# Nanobody mutations against Angustibacter cysteine dioxygenase

Target, cysteine dioxygenase from Angustibacter: MTLIASRPTTDDGRRLLTTHELALVVRRVASEPRRWRPHVSRAADAHEVQLSGPVGVEVWLRNWLPAQQQSLHDDGALAAFAVVEGTLTEVRDDDVLGSWATVLQAPAVRVAERGLAYGLRNDHGRPAVTIHAYAPGLSSRLSADAAREGLSTTA

Starting nanobody, numbered sequentially along the chain: DVQLQESGGGSVQAGGSLTLSCTASGLVFRINSMGWYRQAPGKERELIATILSNGKTKYKDSVQGRFIITRDNTGDNTKSTVTLQMNRLKPEDTAVYYCNTAHPYKVEDTWGQGTRVTVSS

Here is the predicted structure of the unmutated complex.
Amino acid sequence: MTLIASRPTTDDGRRLLTTHELALVVRRVASEPRRWRPHVSRAADAHEVQLSGPVGVEVWLRNWLPAQQQSLHDDGALAAFAVVEGTLTEVRDDDVLGSWATVLQAPAVRVAERGLAYGLRNDHGRPAVTIHAYAPGLSSRLSADAAREGLSTTA
Amino acid sequence: DVQLQESGGGSVQAGGSLTLSCTASGLVFRINSMGWYRQAPGKERELIATILSNGKTKYKDSVQGRFIITRDNTGDNTKSTVTLQMNRLKPEDTAVYYCNTAHPYKVEDTWGQGTRVTVSS
């Protein structure tokens, strides 16, 4: 079943997105609690839940228990996220200025250009929730990478 | 799914060198960032070196110029190995060293079990 072609597209049919467009996606999802609130959980097996998103964009909800952290990383893609509940500390790293931390509270929105290094941690003693968007999607990139390495992608 | 195994720890005299290795098994992800933390007795675990998925490296100031992190994502499609070359070691480098990987879509990092490094004067 073929649904809808991407809009807008490049000459080779690939969709181009900007950090602004990605931020609009997370802001819209964040502003519609019916889309994400049912997935808010303190259970370990519900830390990450994929949500519906526009073509070419993968949207995820993340549940952050106290003391959980994601170390400094880059997403390998354009990324945006919104804090929709609670508080997180974001660490960013710049080649020239070094590292710095920012406390983010709902309804903060952040964007990360391809290759930007950042980390998130919940050192605030209460659960937090974020909505993330990635372009291209993480699942597509993981499947393509597994196929390039000769691994199965079927399950 | 990613399992991390460190090796290369041991004892060395001040001024010496050691090479730590960390092999990721069960999954080959070129998009993961990998790094090394260390924890000295009575202190909090600290990040000392990171290599990002694009190959950029970051170091804590106290090890800059002495430690070198490298990542081997060869054409071998079953392995990813990260090494930490530690040169001009000092007694204050004595710690348990942990390999770690940060996954783009997961809340929690994956950690190795640690390898002990002892630097005697």

All structures and binding effects here were computed, and only experiments could confirm them.

## S53T/P104H/D109Q

S53T/P104H/D109Q ranked far worse than the starting design, which remained the parent sequence. Binder Ser53 in CDR2 had hydrogen-bonded to target Asp74. In CDR3, the Pro104 backbone had bonded to target Arg62 and Gln70, and binder Asp109 to target Ser71. The candidate could not be placed reliably, and no single mutation could be blamed.

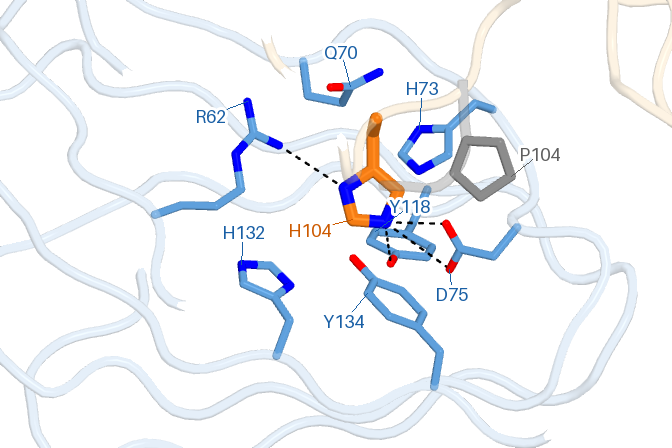
P104H near target Arg62, Gln70 and His73, with the old side chain gray, the new one orange and target residues blue. In every panel, a dashed line is a polar contact in that particular model; the discussion ignores those that don't recur across predictions.

## R30S/V107A/D109W

With R30S/V107A/D109W, predicted binding was much weaker. The mutations removed the CDR1 arginine that paired with target Glu149, shortened a CDR3 valine lying against target Trp64, and put a bulky ring in place of the aspartate bonded to target Ser71. The new contacts were uncertain.

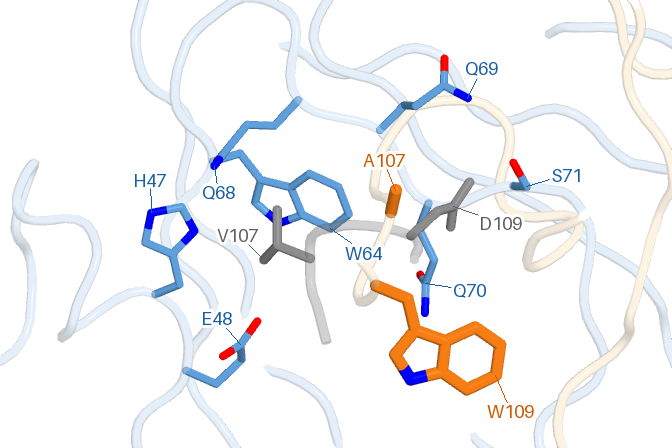
V107A and D109W overlaid on the parent's pose, near target Trp64, Gln68 and Ser71.

## E108R

E108R in CDR3 gave a predicted gain and entered the parent sequence. The glutamate had hydrogen-bonded to target Gln68, whereas the arginine only grazed that residue and its surroundings. Binder Asp109 gained a hydrogen bond to target Gln69, while binder Val107 lost its packing against target Glu48. The benefit may have been indirect, or the positive charge may have suited this acidic target.

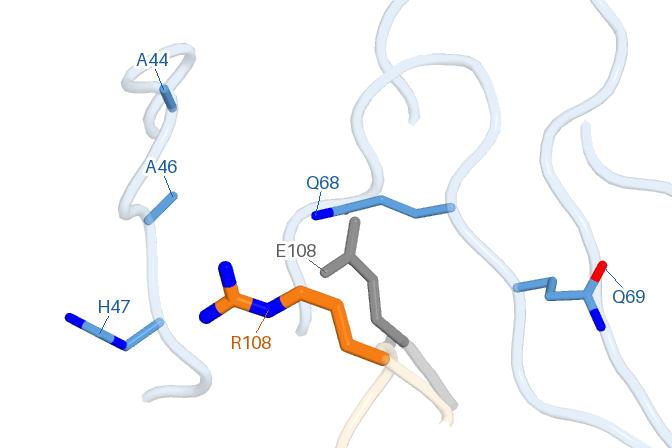
E108R beside target His47, Gln68 and Gln69.

## S33R/S53H/P104F

The modelled interface deteriorated sharply with S33R/S53H/P104F. Binder Ser33, Ser53 and Pro104 had met target His73, Asp74 and Leu138, respectively. All the replacements were larger, so crowding was plausible, but no dependable pose emerged to show it.

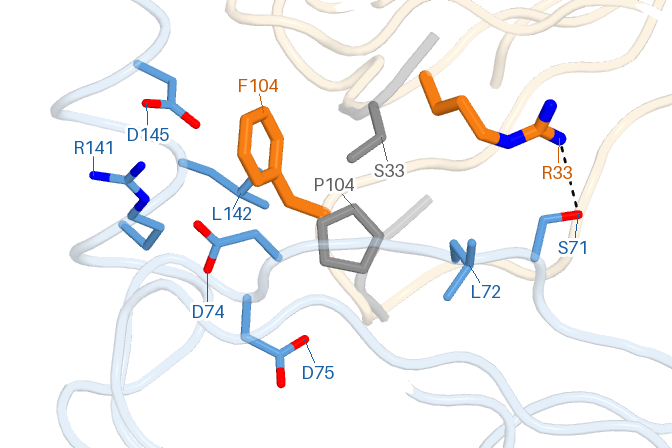
P104F and S33R with target Leu72, Asp74 and Leu142.

## S53N

S53N alone produced a large predicted loss. The CDR2 serine had hydrogen-bonded to target Asp74 through both backbone and side chain, whereas asparagine kept no consistent contact. The short hydroxyl probably fitted a geometry that the longer amide could not match.

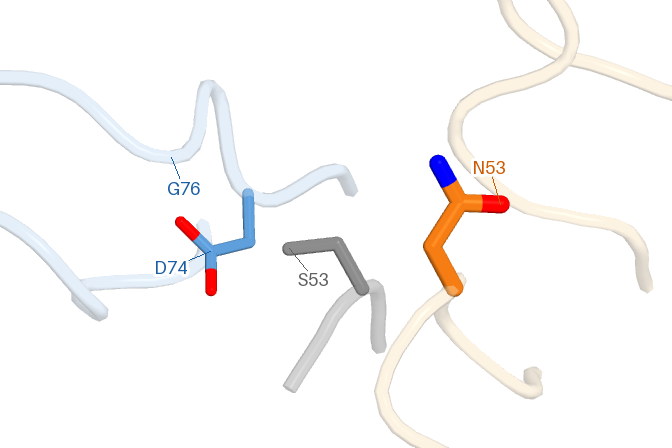
S53N next to target Asp74 and Gly76.

## D109H

D109H ranked far below the parent sequence. Binder Asp109 had lain along target Gln69, Gln70 and Ser71, hydrogen-bonding to both ends of that stretch. Histidine yielded no reliable pose, suggesting that its ring could not stand in for a compact carboxylate.

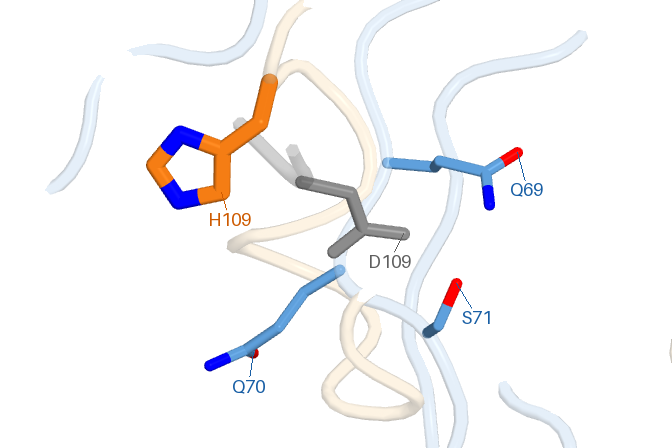
D109H overlaid on the parent's pose, alongside target Gln69, Gln70 and Ser71.

## P104V

Predicted binding became much weaker with P104V. The proline had rested on target Leu138, with its backbone bonded to target Arg62 and Gln70. Valine made only glancing contacts. CDR1 contacts also shifted: binder Asn32 engaged target His73 and Asp74, but binder Arg30 lost its salt bridge to target Glu149. Branching close to the backbone may have distorted CDR3 and changed how the nanobody sat.

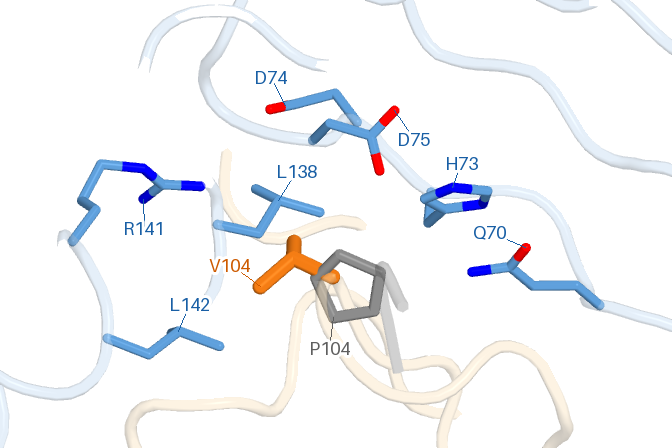
P104V among target Asp74, Asp75, Leu138 and Leu142.

## F29Y/S53N/D109I

F29Y/S53N/D109I brought a large predicted loss, and its pose was unresolved. Binder Phe29 in CDR1 had leaned on target Leu142 and Asp145. The tyrosine's effect could not be separated, since S53N had already been costly alone and isoleucine lacked the polar side chain that had bonded to target Gln69 and Ser71.

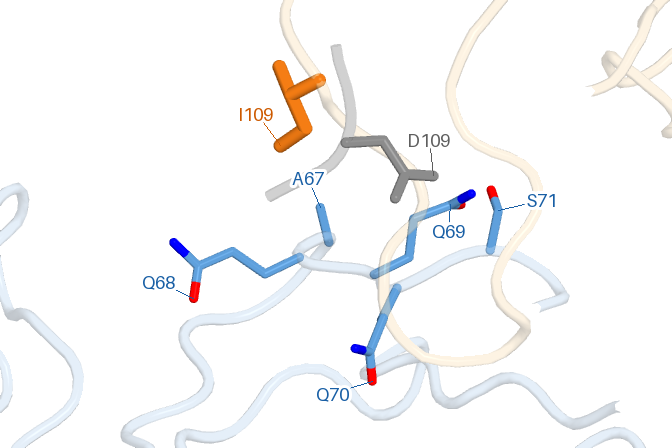
D109I superimposed on the parent's pose, near target Gln69, Gln70 and Ser71.

## D109N

D109N ranked far worse than the parent sequence. Asparagine preserved the hydrogen bonds to target Ser71, but lost the bond to target Gln69 and the close fit along that segment. Binder Tyr105 also traded target Leu142 for target Glu58 and Tyr134. Because asparagine and aspartate are similar in size, the result pointed to a need for the carboxylate itself.

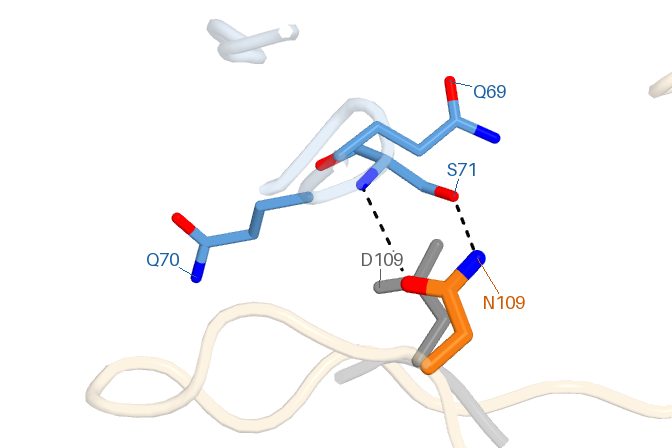
D109N facing target Gln69, Gln70 and Ser71.

## S33G

S33G made the modelled interface deteriorate severely. The CDR1 serine had sat against target His73, and the glycine candidate had no trustworthy placement. Losing that contact, loosening the backbone, or both could have been responsible.

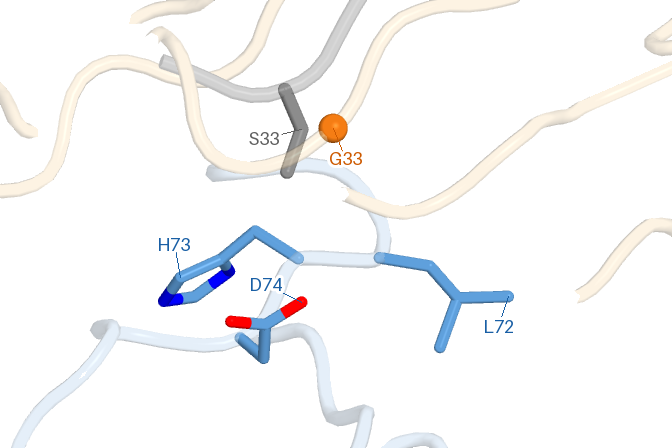
S33G by target Leu72, His73 and Asp74.

## V107S

V107S made predicted binding much stronger and joined E108R in the parent sequence. Valine had pressed against target Arg62, Trp64 and Gln68. Serine kept the tryptophan contact and a backbone bond to target Glu48, while adding hydrogen bonds to target Arg62 and the backbones of target Asn63 and Gln69.

Nearby, the backbone bond to target Arg62 passed from binder Pro104 to Lys106, and binder Arg108 bonded to the backbone of target Ala46. A small hydroxyl side chain apparently let CDR3 satisfy polar groups that valine could only cover.

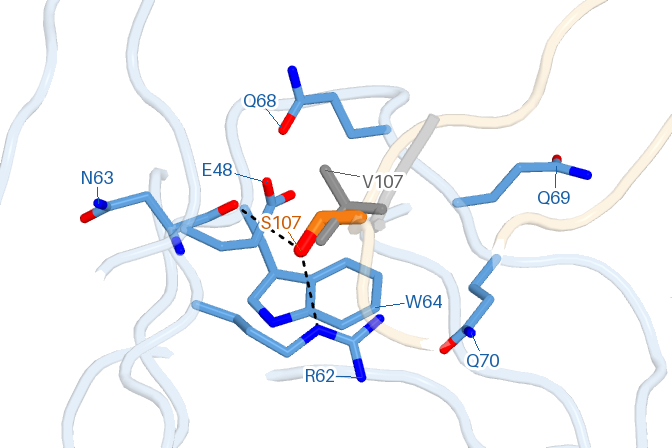
V107S amid target Arg62, Asn63, Trp64 and Gln69.

## R30S/S107V/R108D

R30S/S107V/R108D ranked worse than the updated parent sequence. Restoring valine removed the hydrogen bonds that binder Ser107 had added. Salt bridges also disappeared between binder Arg30 and target Asp145 and Glu149, and between binder Arg108 and target Glu48. The new aspartate simply lay against target Gln68. The loss agreed with the single mutations at 107 and 108, although each change's share was unknown.

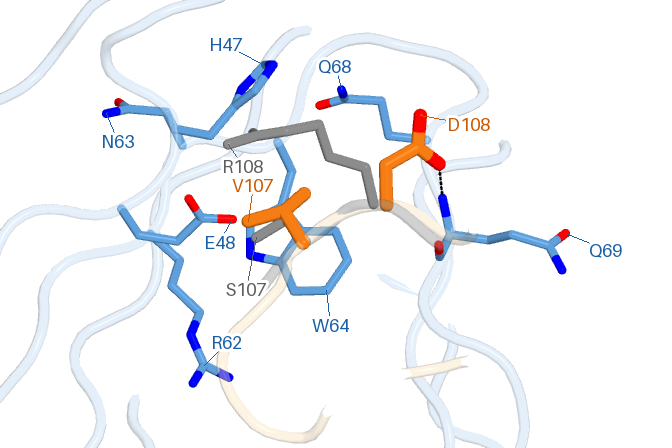
S107V and R108D near target Glu48, Trp64 and Gln68.

## S33R

A large predicted loss followed S33R. Arginine retained the contact with target His73 and reached target Leu72, but the framework gave up contacts: binder Tyr37 lost its bond to target Gln69 and its packing against target Ser71, and binder Leu47 left target Leu72. The long side chain may have pushed the framework away.

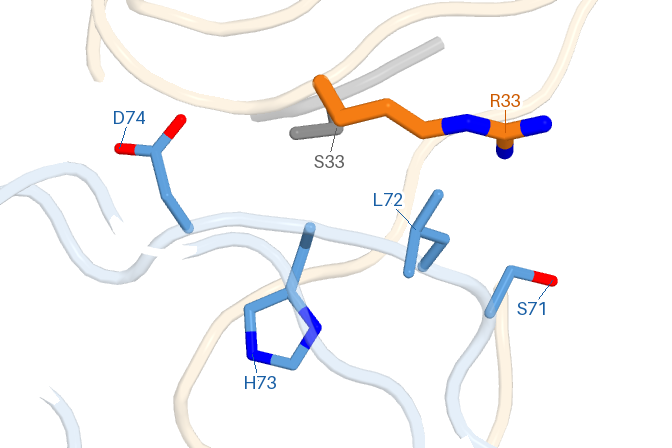
S33R against target Leu72 and His73.

## S33G/R108K/D109A

For S33G/R108K/D109A, predicted binding was far weaker, with no credible pose. Lysine conserved the charge that had paired with target Glu48, but alanine deleted the carboxylate bonded to target Gln69 and Ser71. With the damaging S33G also present, this candidate said little about lysine.

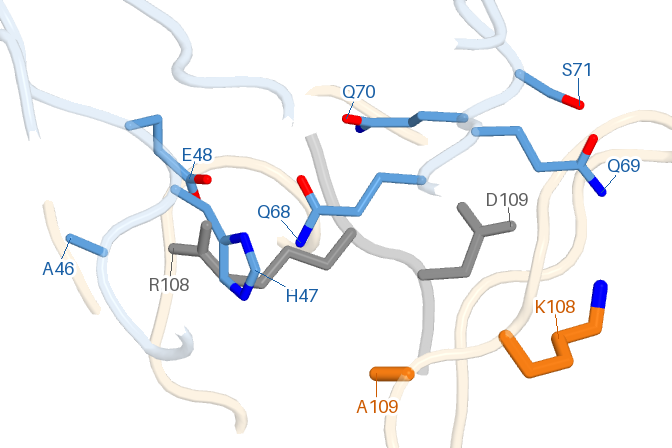
D109A and R108K with target Glu48, Gln69 and Ser71.

## I31T/S53G/Y105S

The modelled interface deteriorated greatly under I31T/S53G/Y105S. Binder Tyr105 in CDR3 had nestled against target Trp60, Tyr134 and Leu138, a largely hydrophobic patch that serine no longer covered. Binder residue 31 lost its contact with target Leu142, and binder Gly53 lacked the bonds to target Asp74. Smaller side chains probably cost both packing and hydrogen bonding.

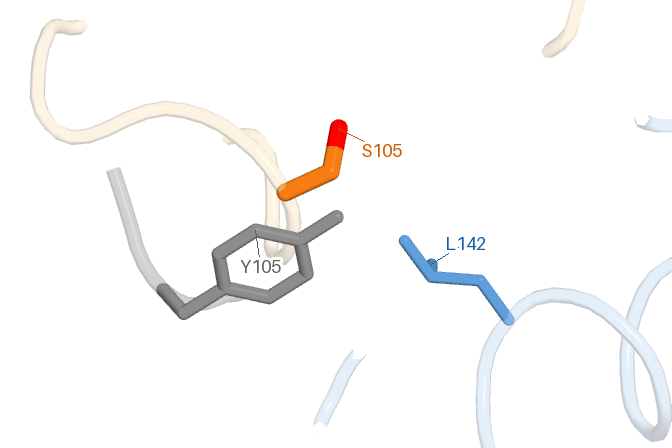
Y105S near target Leu142, with the old binder overlaid on the new pose.

## S33L/T50K/S107D

S33L/T50K/S107D ranked far worse and left the binding mode uncertain. Binder Ser33 and Thr50, the latter in CDR2, had touched target His73 and Leu72, while binder Ser107 had bonded to the target backbone. Added bulk or charge may have been hard to accommodate at any of these sites.

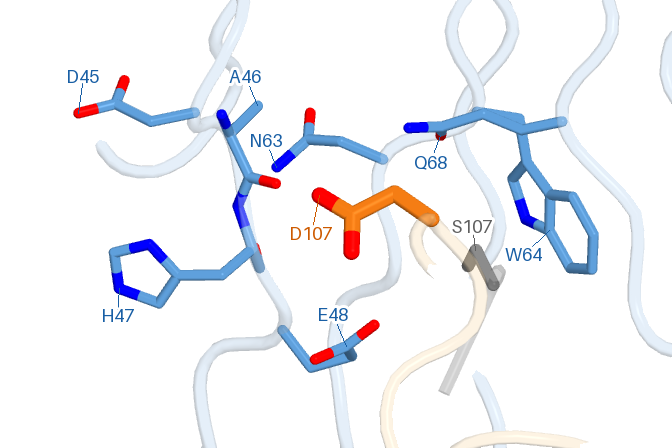
S107D laid over the parent's pose, near target Glu48, Asn63 and Trp64.

## T50I/L52S/K58Q

T50I/L52S/K58Q, all in CDR2, caused a steep predicted loss. Binder Thr50 had contacted target Leu72, binder Leu52 had covered target His73 and Ala117, and binder Lys58 had formed salt bridges with target Asp93 and Asp95. Losing leucine's nonpolar surface was one possible cause, but the model was too uncertain to show new contacts.

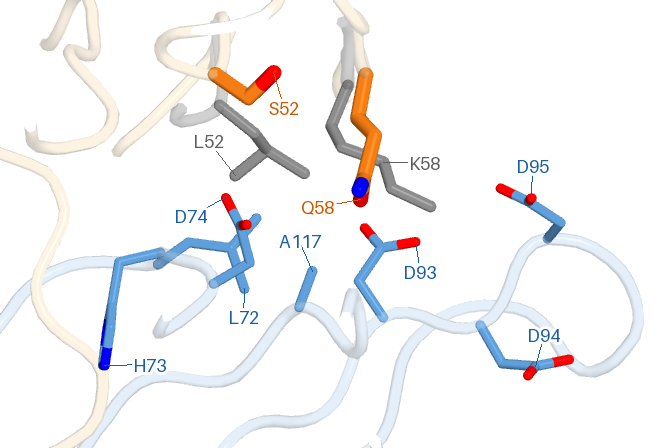
K58Q and L52S overlaid on the parent's pose, near target His73, Asp93, Asp95 and Ala117.

## F29S/K58V/P104R

With F29S/K58V/P104R the modelled interface improved, and all three mutations were kept. Binder Ser29 gave up target Leu142 but hydrogen-bonded to target Glu149. Binder Val58 stayed against target Leu72 and Asp93 without lysine's salt bridges. Binder Arg104 lay across target Leu138 and Leu142, presumably using its long aliphatic stem, despite the like charge of nearby target Arg141.

Binder Asn32 and Ser33 also gained hydrogen bonds to the backbones of target Asp74 and Leu72. These additions may have outweighed the lost charge pairs, but no mutation could be credited individually.

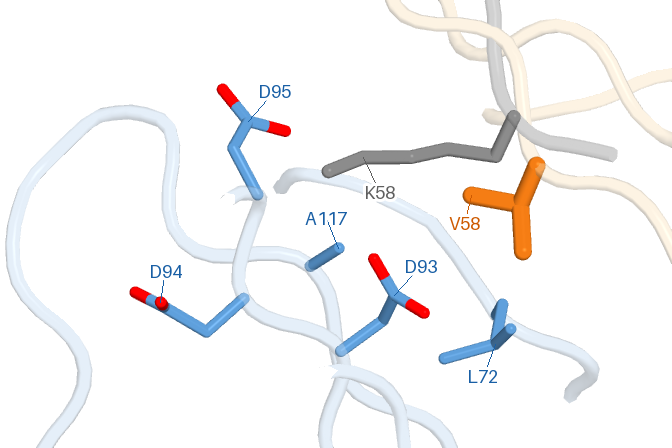
K58V beside target Leu72, Asp93 and Asp95.

## F29S/K58V/P104R/V107S/E108R

The best design overall carried these five mutations, ranked far better than the start and had a confidently modelled interface.

Final sequence: DVQLQESGGGSVQAGGSLTLSCTASGLVSRINSMGWYRQAPGKERELIATILSNGKTVYKDSVQGRFIITRDNTGDNTKSTVTLQMNRLKPEDTAVYYCNTAHRYKSRDTWGQGTRVTVSS

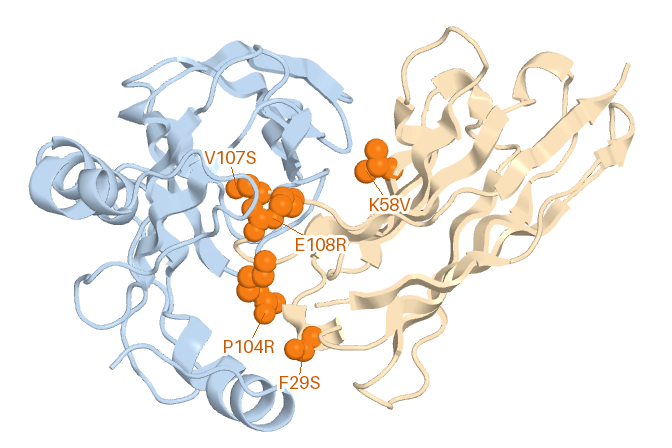
The final complex, with the target pale blue, the binder pale orange and the mutated side chains as orange spheres.

The predictions favored a CDR3 that hydrogen-bonded closely along target Gln69 to Ser71 and to the neighbouring strand. The clearest preferences were a carboxylate at binder position 109 and serine over valine at 107. Arginine outranked glutamate at 108, although it held no steady contact in the final model. Binder Tyr105 and Arg104 supplied an aromatic ring and a long side chain over target Leu138 and Leu142, but neither was tested in isolation.

Elsewhere in the binder, the predictions favored small serines at 33 and 53, even though Ser53 no longer bonded to the target in the final model. The best design also kept nonpolar Leu52 against target His73, framework Tyr37 bonded to target Gln69 and Ser71, and Lys56 paired with target Asp93 and Asp95. The binder changes that the predictions most clearly disfavored were glycine or arginine at 33, asparagine at 53, valine at 104, and replacement of Asp109, even by asparagine.